Mutating a minibinder against a LuxR family regulator

The target was a LuxR family transcriptional regulator from Sphingomonadales.

Target sequence: MCACIFAQGWHKPAMVMKSTAFAALLALSSPAMADEPAPTPAEAQFAQILGWEGRWQVAETDALQIVFEVTARGKTVVERWETASGLHSITVYHLDADSVIATHYCPQGNQPRLQSVAGDGSVIAFEFRDITGLDEGESHQFALSYTVREDGSLLRSEVYRSAEGEGEPGSYTLMRAPESGS

Starting binder: MSKEEAEKLVENLKDLATYLVKNALYKPENVKSIVEEILADYKDQGLVEEVEEEVEEHIEELAA

Computed backbone of the complex, before any changes:
Amino acid sequence: MCACIFAQGWHKPAMVMKSTAFAALLALSSPAMADEPAPTPAEAQFAQILGWEGRWQVAETDALQIVFEVTARGKTVVERWETASGLHSITVYHLDADSVIATHYCPQGNQPRLQSVAGDGSVIAFEFRDITGLDEGESHQFALSYTVREDGSLLRSEVYRSAEGEGEPGSYTLMRAPESGS
Amino acid sequence: MSKEEAEKLVENLKDLATYLVKNALYKPENVKSIVEEILADYKDQGLVEEVEEEVEEHIEELAA
Repeated sequence: MCACIFAQGWHKPAMVMKSTAFAALLALSSPAMADEPAPTPAEAQFAQILGWEGRWQVAETDALQIVFEVTARGKTVVERWETASGLHSITVYHLDADSVIATHYCPQGNQPRLQSVAGDGSVIAFEFRDITGLDEGESHQFALSYTVREDGSLLRSEVYRSAEGEGEPGSYTLMRAPESGS
Repeated sequence: MSKEEAEKLVENLKDLATYLVKNALYKPENVKSIVEEILADYKDQGLVEEVEEEVEEHIEELAA
């Protein structure tokens, strides 16, 4: 203990200062626990998305591949849809408070923003939040989910919405490409 | 490109077009543009016009 508080020989009262304030010291030792709390659901979801870094083949078609690229010092993941002519679209993932935000940059020119919902396992699901760049008559991404399968493949499923309603759910099965290295 | 490669490309592009029209609800003219951009990389290969015609016909059928 810091003896300077008791320097006058009159420290007893000793200080107790100490008191259960020393129990507060136990609470302070809890800062090590507070500095390393269990990940929140959103933190766990983002950690999963970080783990998808690399190139993925789409089992249903060779017309595109999906590449997850980590950037911004590990704070952002960019999902790239790549066709033979180049980059088709991206979706950008980052943490915000209690959710992961997914912002899609659509070839139609709109930017729907989705947010993750609390989950309980192998599914990461996002709900529509808001949108920029939506022109009259355009559809937009409305929901997105990833299911992590036991063989390490991902089932990517999404729903688009327009003024006339929802499209059929679209799904792609992603399998790691041999050159991705992970 | 070989006949087999052209048939595979048609299949792949029809699948993508179906996804964009049916699942993503893109306007058919935008899907045609996307297909044309992809096929621009094949423009000096044989059968590319046949591939384009068949895929665009599929897009029209989806929009009907």

Every structure and every effect on binding described here was computed by a model rather than measured.

The first round changed the binder's Lys8 to Pro in helix 1, where the lysine grazed the target's Asp62. The variant was far less likely to bind, by the model, which could not place it reliably. Proline lacks the backbone hydrogen a helix needs, so it probably disturbed helix 1. The starting design remained the template for further mutations.

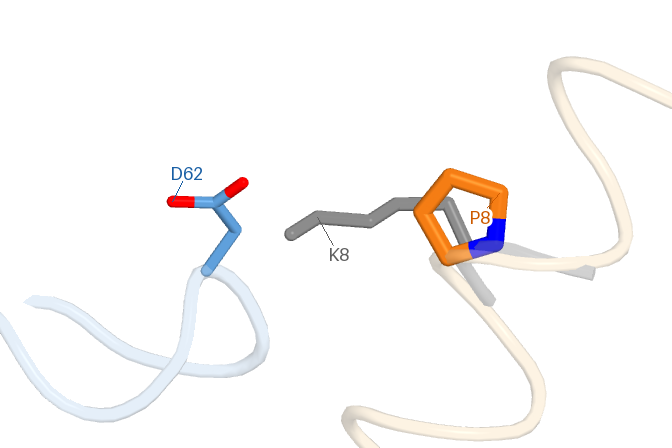
Lys8 to Pro, overlaid on the template's pose near Asp62, with the old side chain gray, the new one orange and target residues blue. Each close-up shows one of several predicted models, with close polar atoms joined by dashes; the description keeps to bonds found in a majority of the models.

Round two changed Asn12 to Met, further along helix 1, where the asparagine rested against the target's Asp62 and Ala63. This was expected to hurt badly and was dropped. No dependable binding arrangement emerged. A longer side chain may fit poorly against this acidic loop.

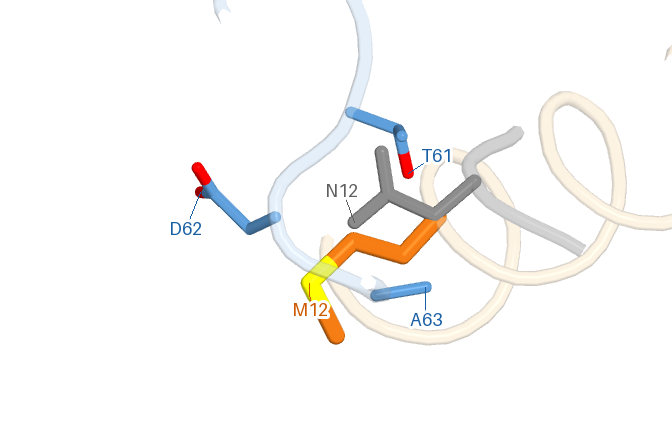
Asn12 to Met, with the target's Thr61, Asp62 and Ala63.

In round three, the mutation was Leu20 to Phe, at a helix 1 position that only brushed the target's His88. The model made this design more likely to bind, and it became the template. Phe20 settled against His88, suggesting that the larger, flat ring filled space that leucine had left open. Elsewhere, the binder's Leu25 gained a backbone hydrogen bond to the target's Gln108, while Asn23 lost touch with the target's Pro169 and Tyr26 with its Cys106.

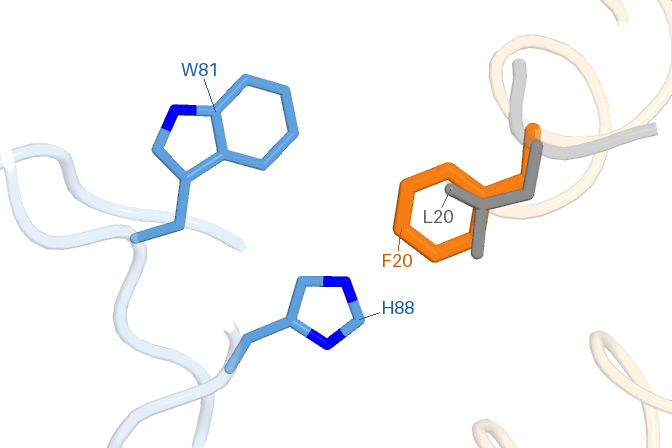
Leu20 to Phe, with the target's Trp81 and His88.

Round four tried Ala24 to Arg at the end of helix 1, where the alanine's backbone hydrogen-bonded to the target's Ser139. Binding became much less likely, by the model, and the template was kept. Arg24 lay against the target's Gly167 and lost the Ser139 bond, although the binder's Tyr19 gained a bond to the target's Gly170 backbone and Tyr26 regained Cys106. Accommodating arginine's broad tip may have pulled this backbone away from Ser139.

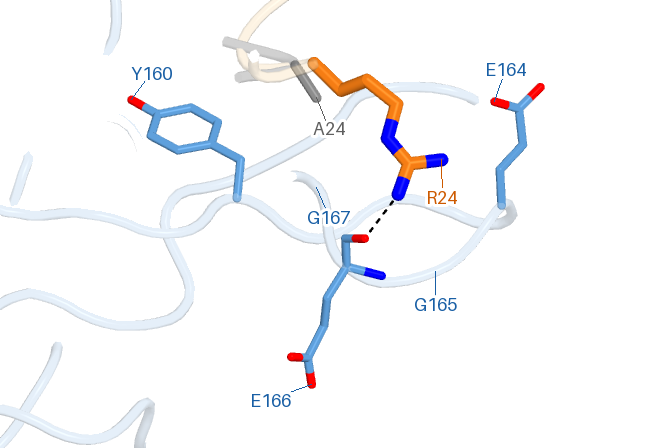
Ala24 to Arg, with the target's Tyr160 and Glu164 through Gly167.

Next came Asn23 to Gln, one position earlier in the helix, where the asparagine sat against the target's Gly170. The predicted chance of binding hardly moved, so the template stood. Gln23 kept that contact and added a hydrogen bond to the Gly170 backbone. Such a bond replaces one with water, which may explain why it brought no clear gain.

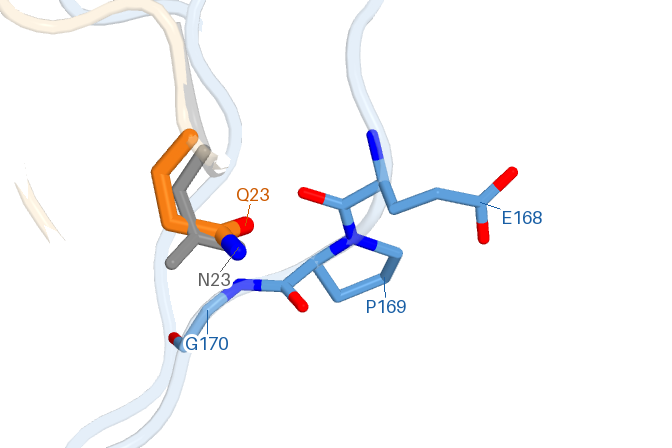
Asn23 to Gln, with the target's Glu168, Pro169 and Gly170.

Round six changed the same Asn23 to Val, again beside the target's Gly170. This was expected to help, and it was carried forward. Val23 covered both Pro169 and Gly170, a surface that plausibly suits a compact nonpolar group better than either amide. The binder's Lys22 now met the target's Glu168, forming a backbone-to-backbone hydrogen bond, and Asp15 reached the target's Glu60. Meanwhile, the binder's Leu25 lost its bonds to Gln108 and Ser139 and its contact with Tyr160, so the effect extended beyond the valine.

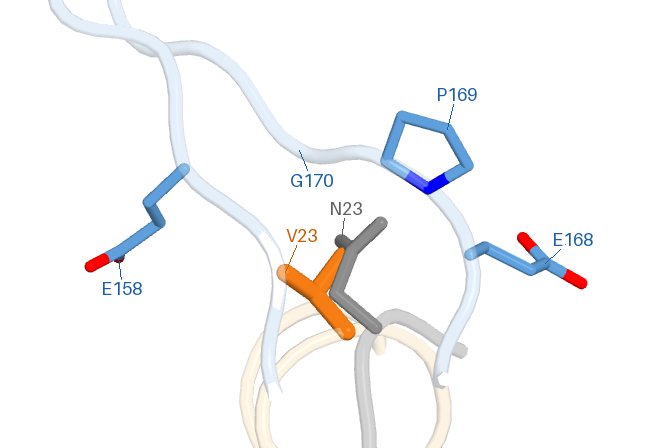
Asn23 to Val, with the target's Glu158, Glu168, Pro169 and Gly170.

Round seven combined Tyr19 to Thr and Lys22 to Tyr in helix 1 with Tyr26 to Glu in the following loop. Tyr19 had nestled among the target's Trp81, Glu158, Gly170 and Tyr172, hydrogen-bonding to Glu158. Lys22 had held the target's Glu168, and Tyr26 had leaned on its Cys106, Pro107 and Gln108. Together the mutations were expected to hurt severely, and none was kept. The model could not settle on a complex. Removing both existing tyrosines probably cost much of the contact surface, but no single mutation could be blamed.

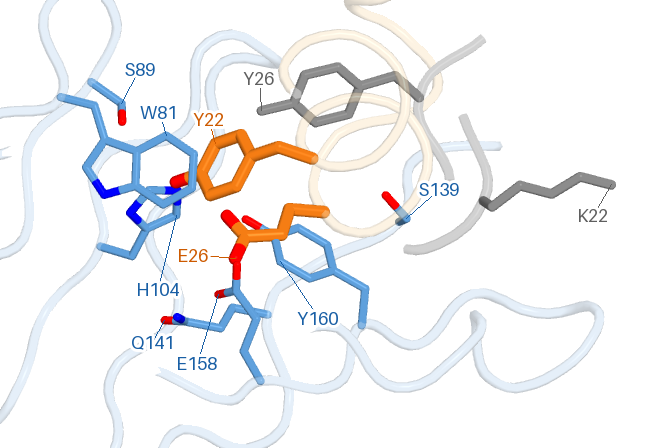
Tyr26 to Glu and Lys22 to Tyr, overlaid on the template's pose, with target residues including Trp81, Ser139, Glu158 and Tyr160.

Round eight combined Lys22 to Leu, Ala24 to Met and, in helix 2, Ile34 to Arg. Lys22 had contacted the target's Glu168, Ala24 its Ser139 and Tyr160, and Ile34 its His88. By the model, this variant was far less likely to bind, leaving the template unchanged. Its position on the target was uncertain. Putting a charge in place of nonpolar Ile34 could have upset the His88 contact or the binder's fold, though the effects could not be separated.

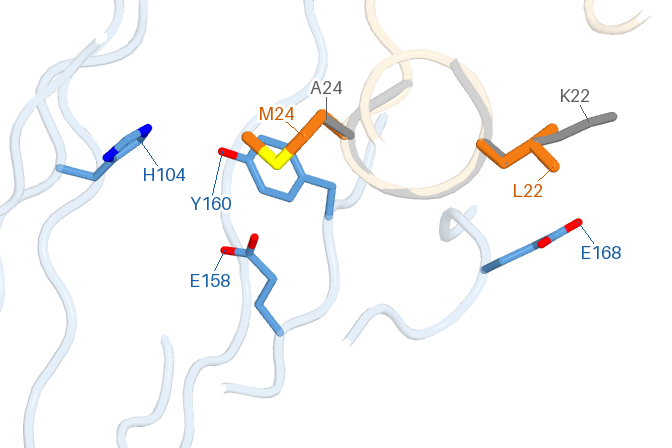
Lys22 to Leu and Ala24 to Met, overlaid on the template's pose, with the target's His104, Glu158, Tyr160 and Glu168.

Round nine made only Ala24 to Lys, replacing the small residue that touched the target's Tyr160 and bonded through its backbone to Ser139. The design was about as likely to bind as before, by the model, and was not adopted. Lys24 preserved the Ser139 bond, lay along the target's Trp81 and Tyr160, and hydrogen-bonded to Tyr160. Losing the contact between the binder's Ile34 and His88 may have offset these additions. Length and positive charge alone therefore seemed not to explain the arginine result, although that had come from an earlier template.

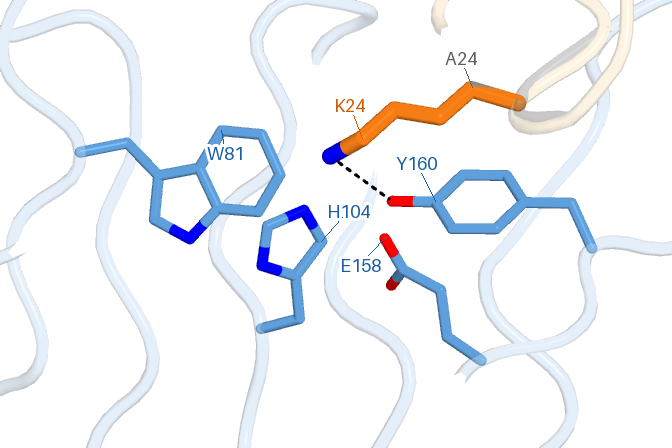
Ala24 to Lys, with the target's Trp81, His104, Glu158 and Tyr160.

In round ten, the mutation Tyr19 to Arg replaced the ring that sat among the target's Trp81, Glu158, Gly170 and Tyr172. A large drop in the likelihood of binding was predicted, and the tyrosine stayed. Arg19 formed a salt bridge with Glu158 and a bond to the target's Ser171 backbone, but it left Trp81 and came close to the target's positive Arg156. The binder's Asn12 also lost its bonds to the target's Thr61 and Asp62, and Asp15 left Glu60. Repulsion and lost packing probably outweighed the salt bridge.

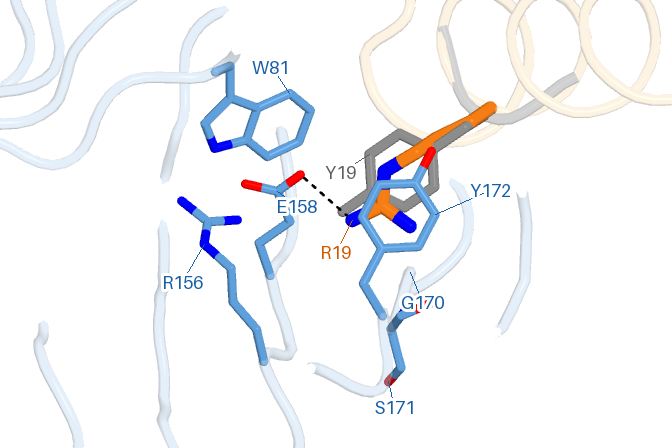
Tyr19 to Arg, with the target's Trp81, Arg156, Glu158, Gly170, Ser171 and Tyr172.

Round eleven changed Tyr19 to His in the same pocket, where the tyrosine hydrogen-bonded to Glu158. This was expected neither to help nor to hurt, and the template was retained. His19 lost Gly170 but kept Trp81, Tyr172 and the Glu158 bond. An aromatic ring able to donate a hydrogen bond appeared to be what this pocket needed.

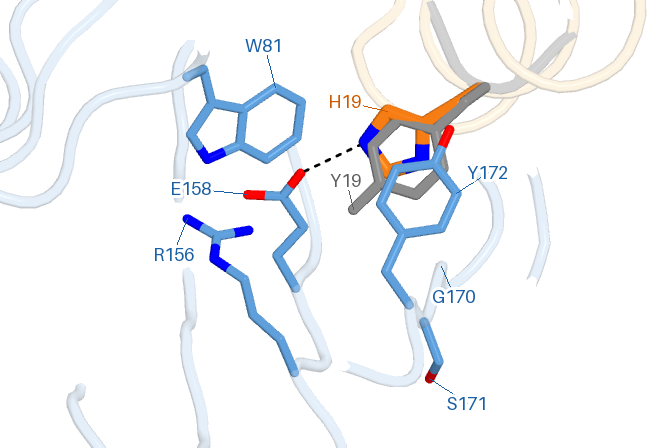
Tyr19 to His, with the target's Trp81, Arg156, Glu158, Gly170, Ser171 and Tyr172.

Round twelve moved to the binder's loop with Lys27 to Glu, where the lysine skimmed the target's Glu136 and Gly137. The model found binding about equally likely, so Lys27 remained. Glu27 stayed in faint contact with Gly137, and the binder's Val23 picked up the target's Glu168. The position was probably too peripheral for its charge to matter much.

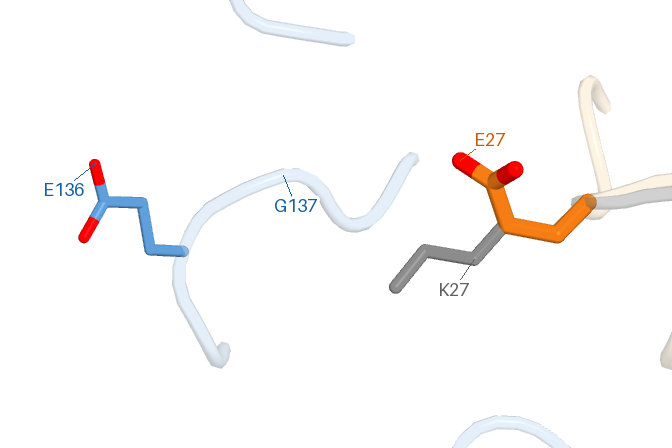
Lys27 to Glu, with the target's Glu136 and Gly137.

Round thirteen tried Asn12 to Lys. In this template, the asparagine lay against the target's Thr61 and Asp62, with a hydrogen bond to each. The mutation was expected to hurt and was set aside. Lys12 touched Ala63 and formed a salt bridge with Asp62, but those hydrogen bonds disappeared. The binder's Asp15 also left Glu60 and Thr61, and Leu16 left the target's Leu64. As with methionine, a long side chain may have kept helix 1 from seating against this loop.

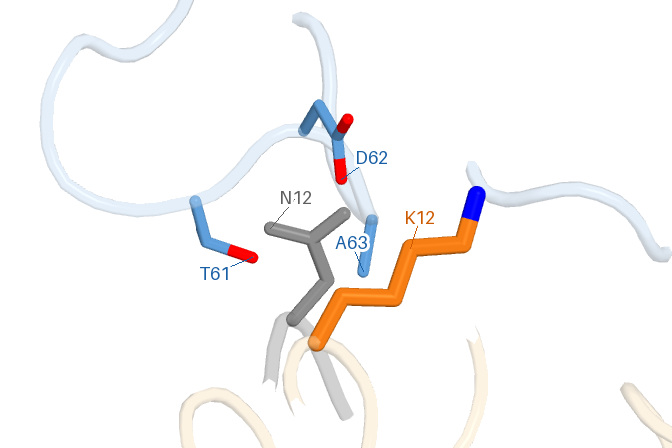
Asn12 to Lys, with the target's Thr61, Asp62 and Ala63.

Round fourteen combined Asn12 to Ser, Asp15 to Ile and Ala24 to Gln, all in helix 1. Asn12 had contacted the target's Thr61 and Asp62, Asp15 its Glu60 and Thr61, and Ala24 its Ser139 and Tyr160. The resulting design was more likely to bind, by the model, and took over as the template. Ser12 kept only the backbone bond to Thr61. Ile15 covered the same residues as aspartate without placing a negative charge beside Glu60. Gln24 retained alanine's contacts and added a hydrogen bond to the target's Glu158. Less repulsion and the extra bond were plausible contributors, but no mutation was tested alone.

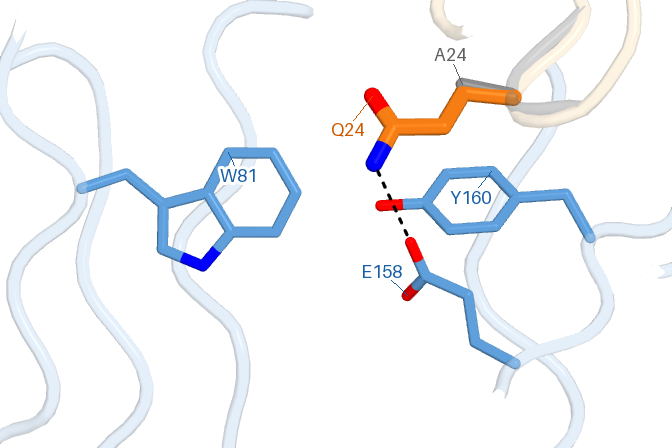
Ala24 to Gln, with the target's Trp81, Glu158 and Tyr160.

Round fifteen changed Ile38 to Leu in helix 2, where the isoleucine rested on the target's Thr83. The model made this variant less likely to bind, and Ile38 was kept. Leu38 still touched Thr83, and the binder's Leu25 regained a backbone bond to Ser139, so the contacts did not explain the decline.

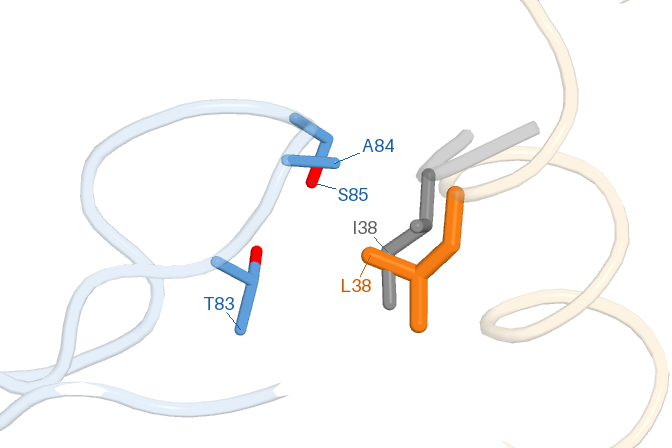
Ile38 to Leu, with the target's Thr83, Ala84 and Ser85.

The best design was the one from round fourteen, carrying Asn12 to Ser, Asp15 to Ile, Leu20 to Phe, Asn23 to Val and Ala24 to Gln. By the model, it was far more likely to bind than the starting design, and its interface was predicted with confidence.

Final binder: MSKEEAEKLVESLKILATYFVKVQLYKPENVKSIVEEILADYKDQGLVEEVEEEVEEHIEELAA

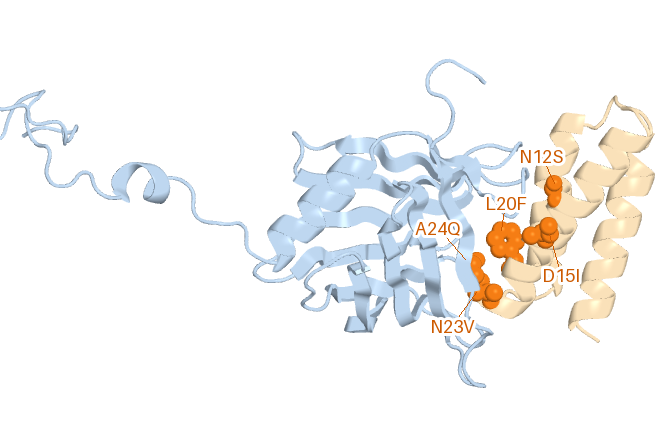
The final complex, with the target pale blue, the binder pale orange and side chains that differ from the start as orange spheres.

The predictions favored an interface carried mainly by helix 1 and the loop after it. On the binder, they favored a hydrogen-bonding ring at position 19 facing the target's Glu158 and Tyr172, phenylalanine at 20 against His88, and a compact nonpolar residue at 23 over Pro169 and Gly170. A short polar residue at 12, isoleucine at 15 and glutamine at 24 were favored as a set. The best model also kept the binder's Leu16 on Ala63 and Leu64, Lys22 on Glu168, Leu25 on Ser139 and Gly167, Tyr26 on Cys106 through Gln108, Ile34 on His88 and Ile38 on Thr83.

The predictions argued against proline at binder position 8, long side chains at 12, arginine at 19 or 24, and leucine at 38. Although the target offered several acidic residues, new salt bridges to them did not improve predicted binding when the surrounding contacts were lost.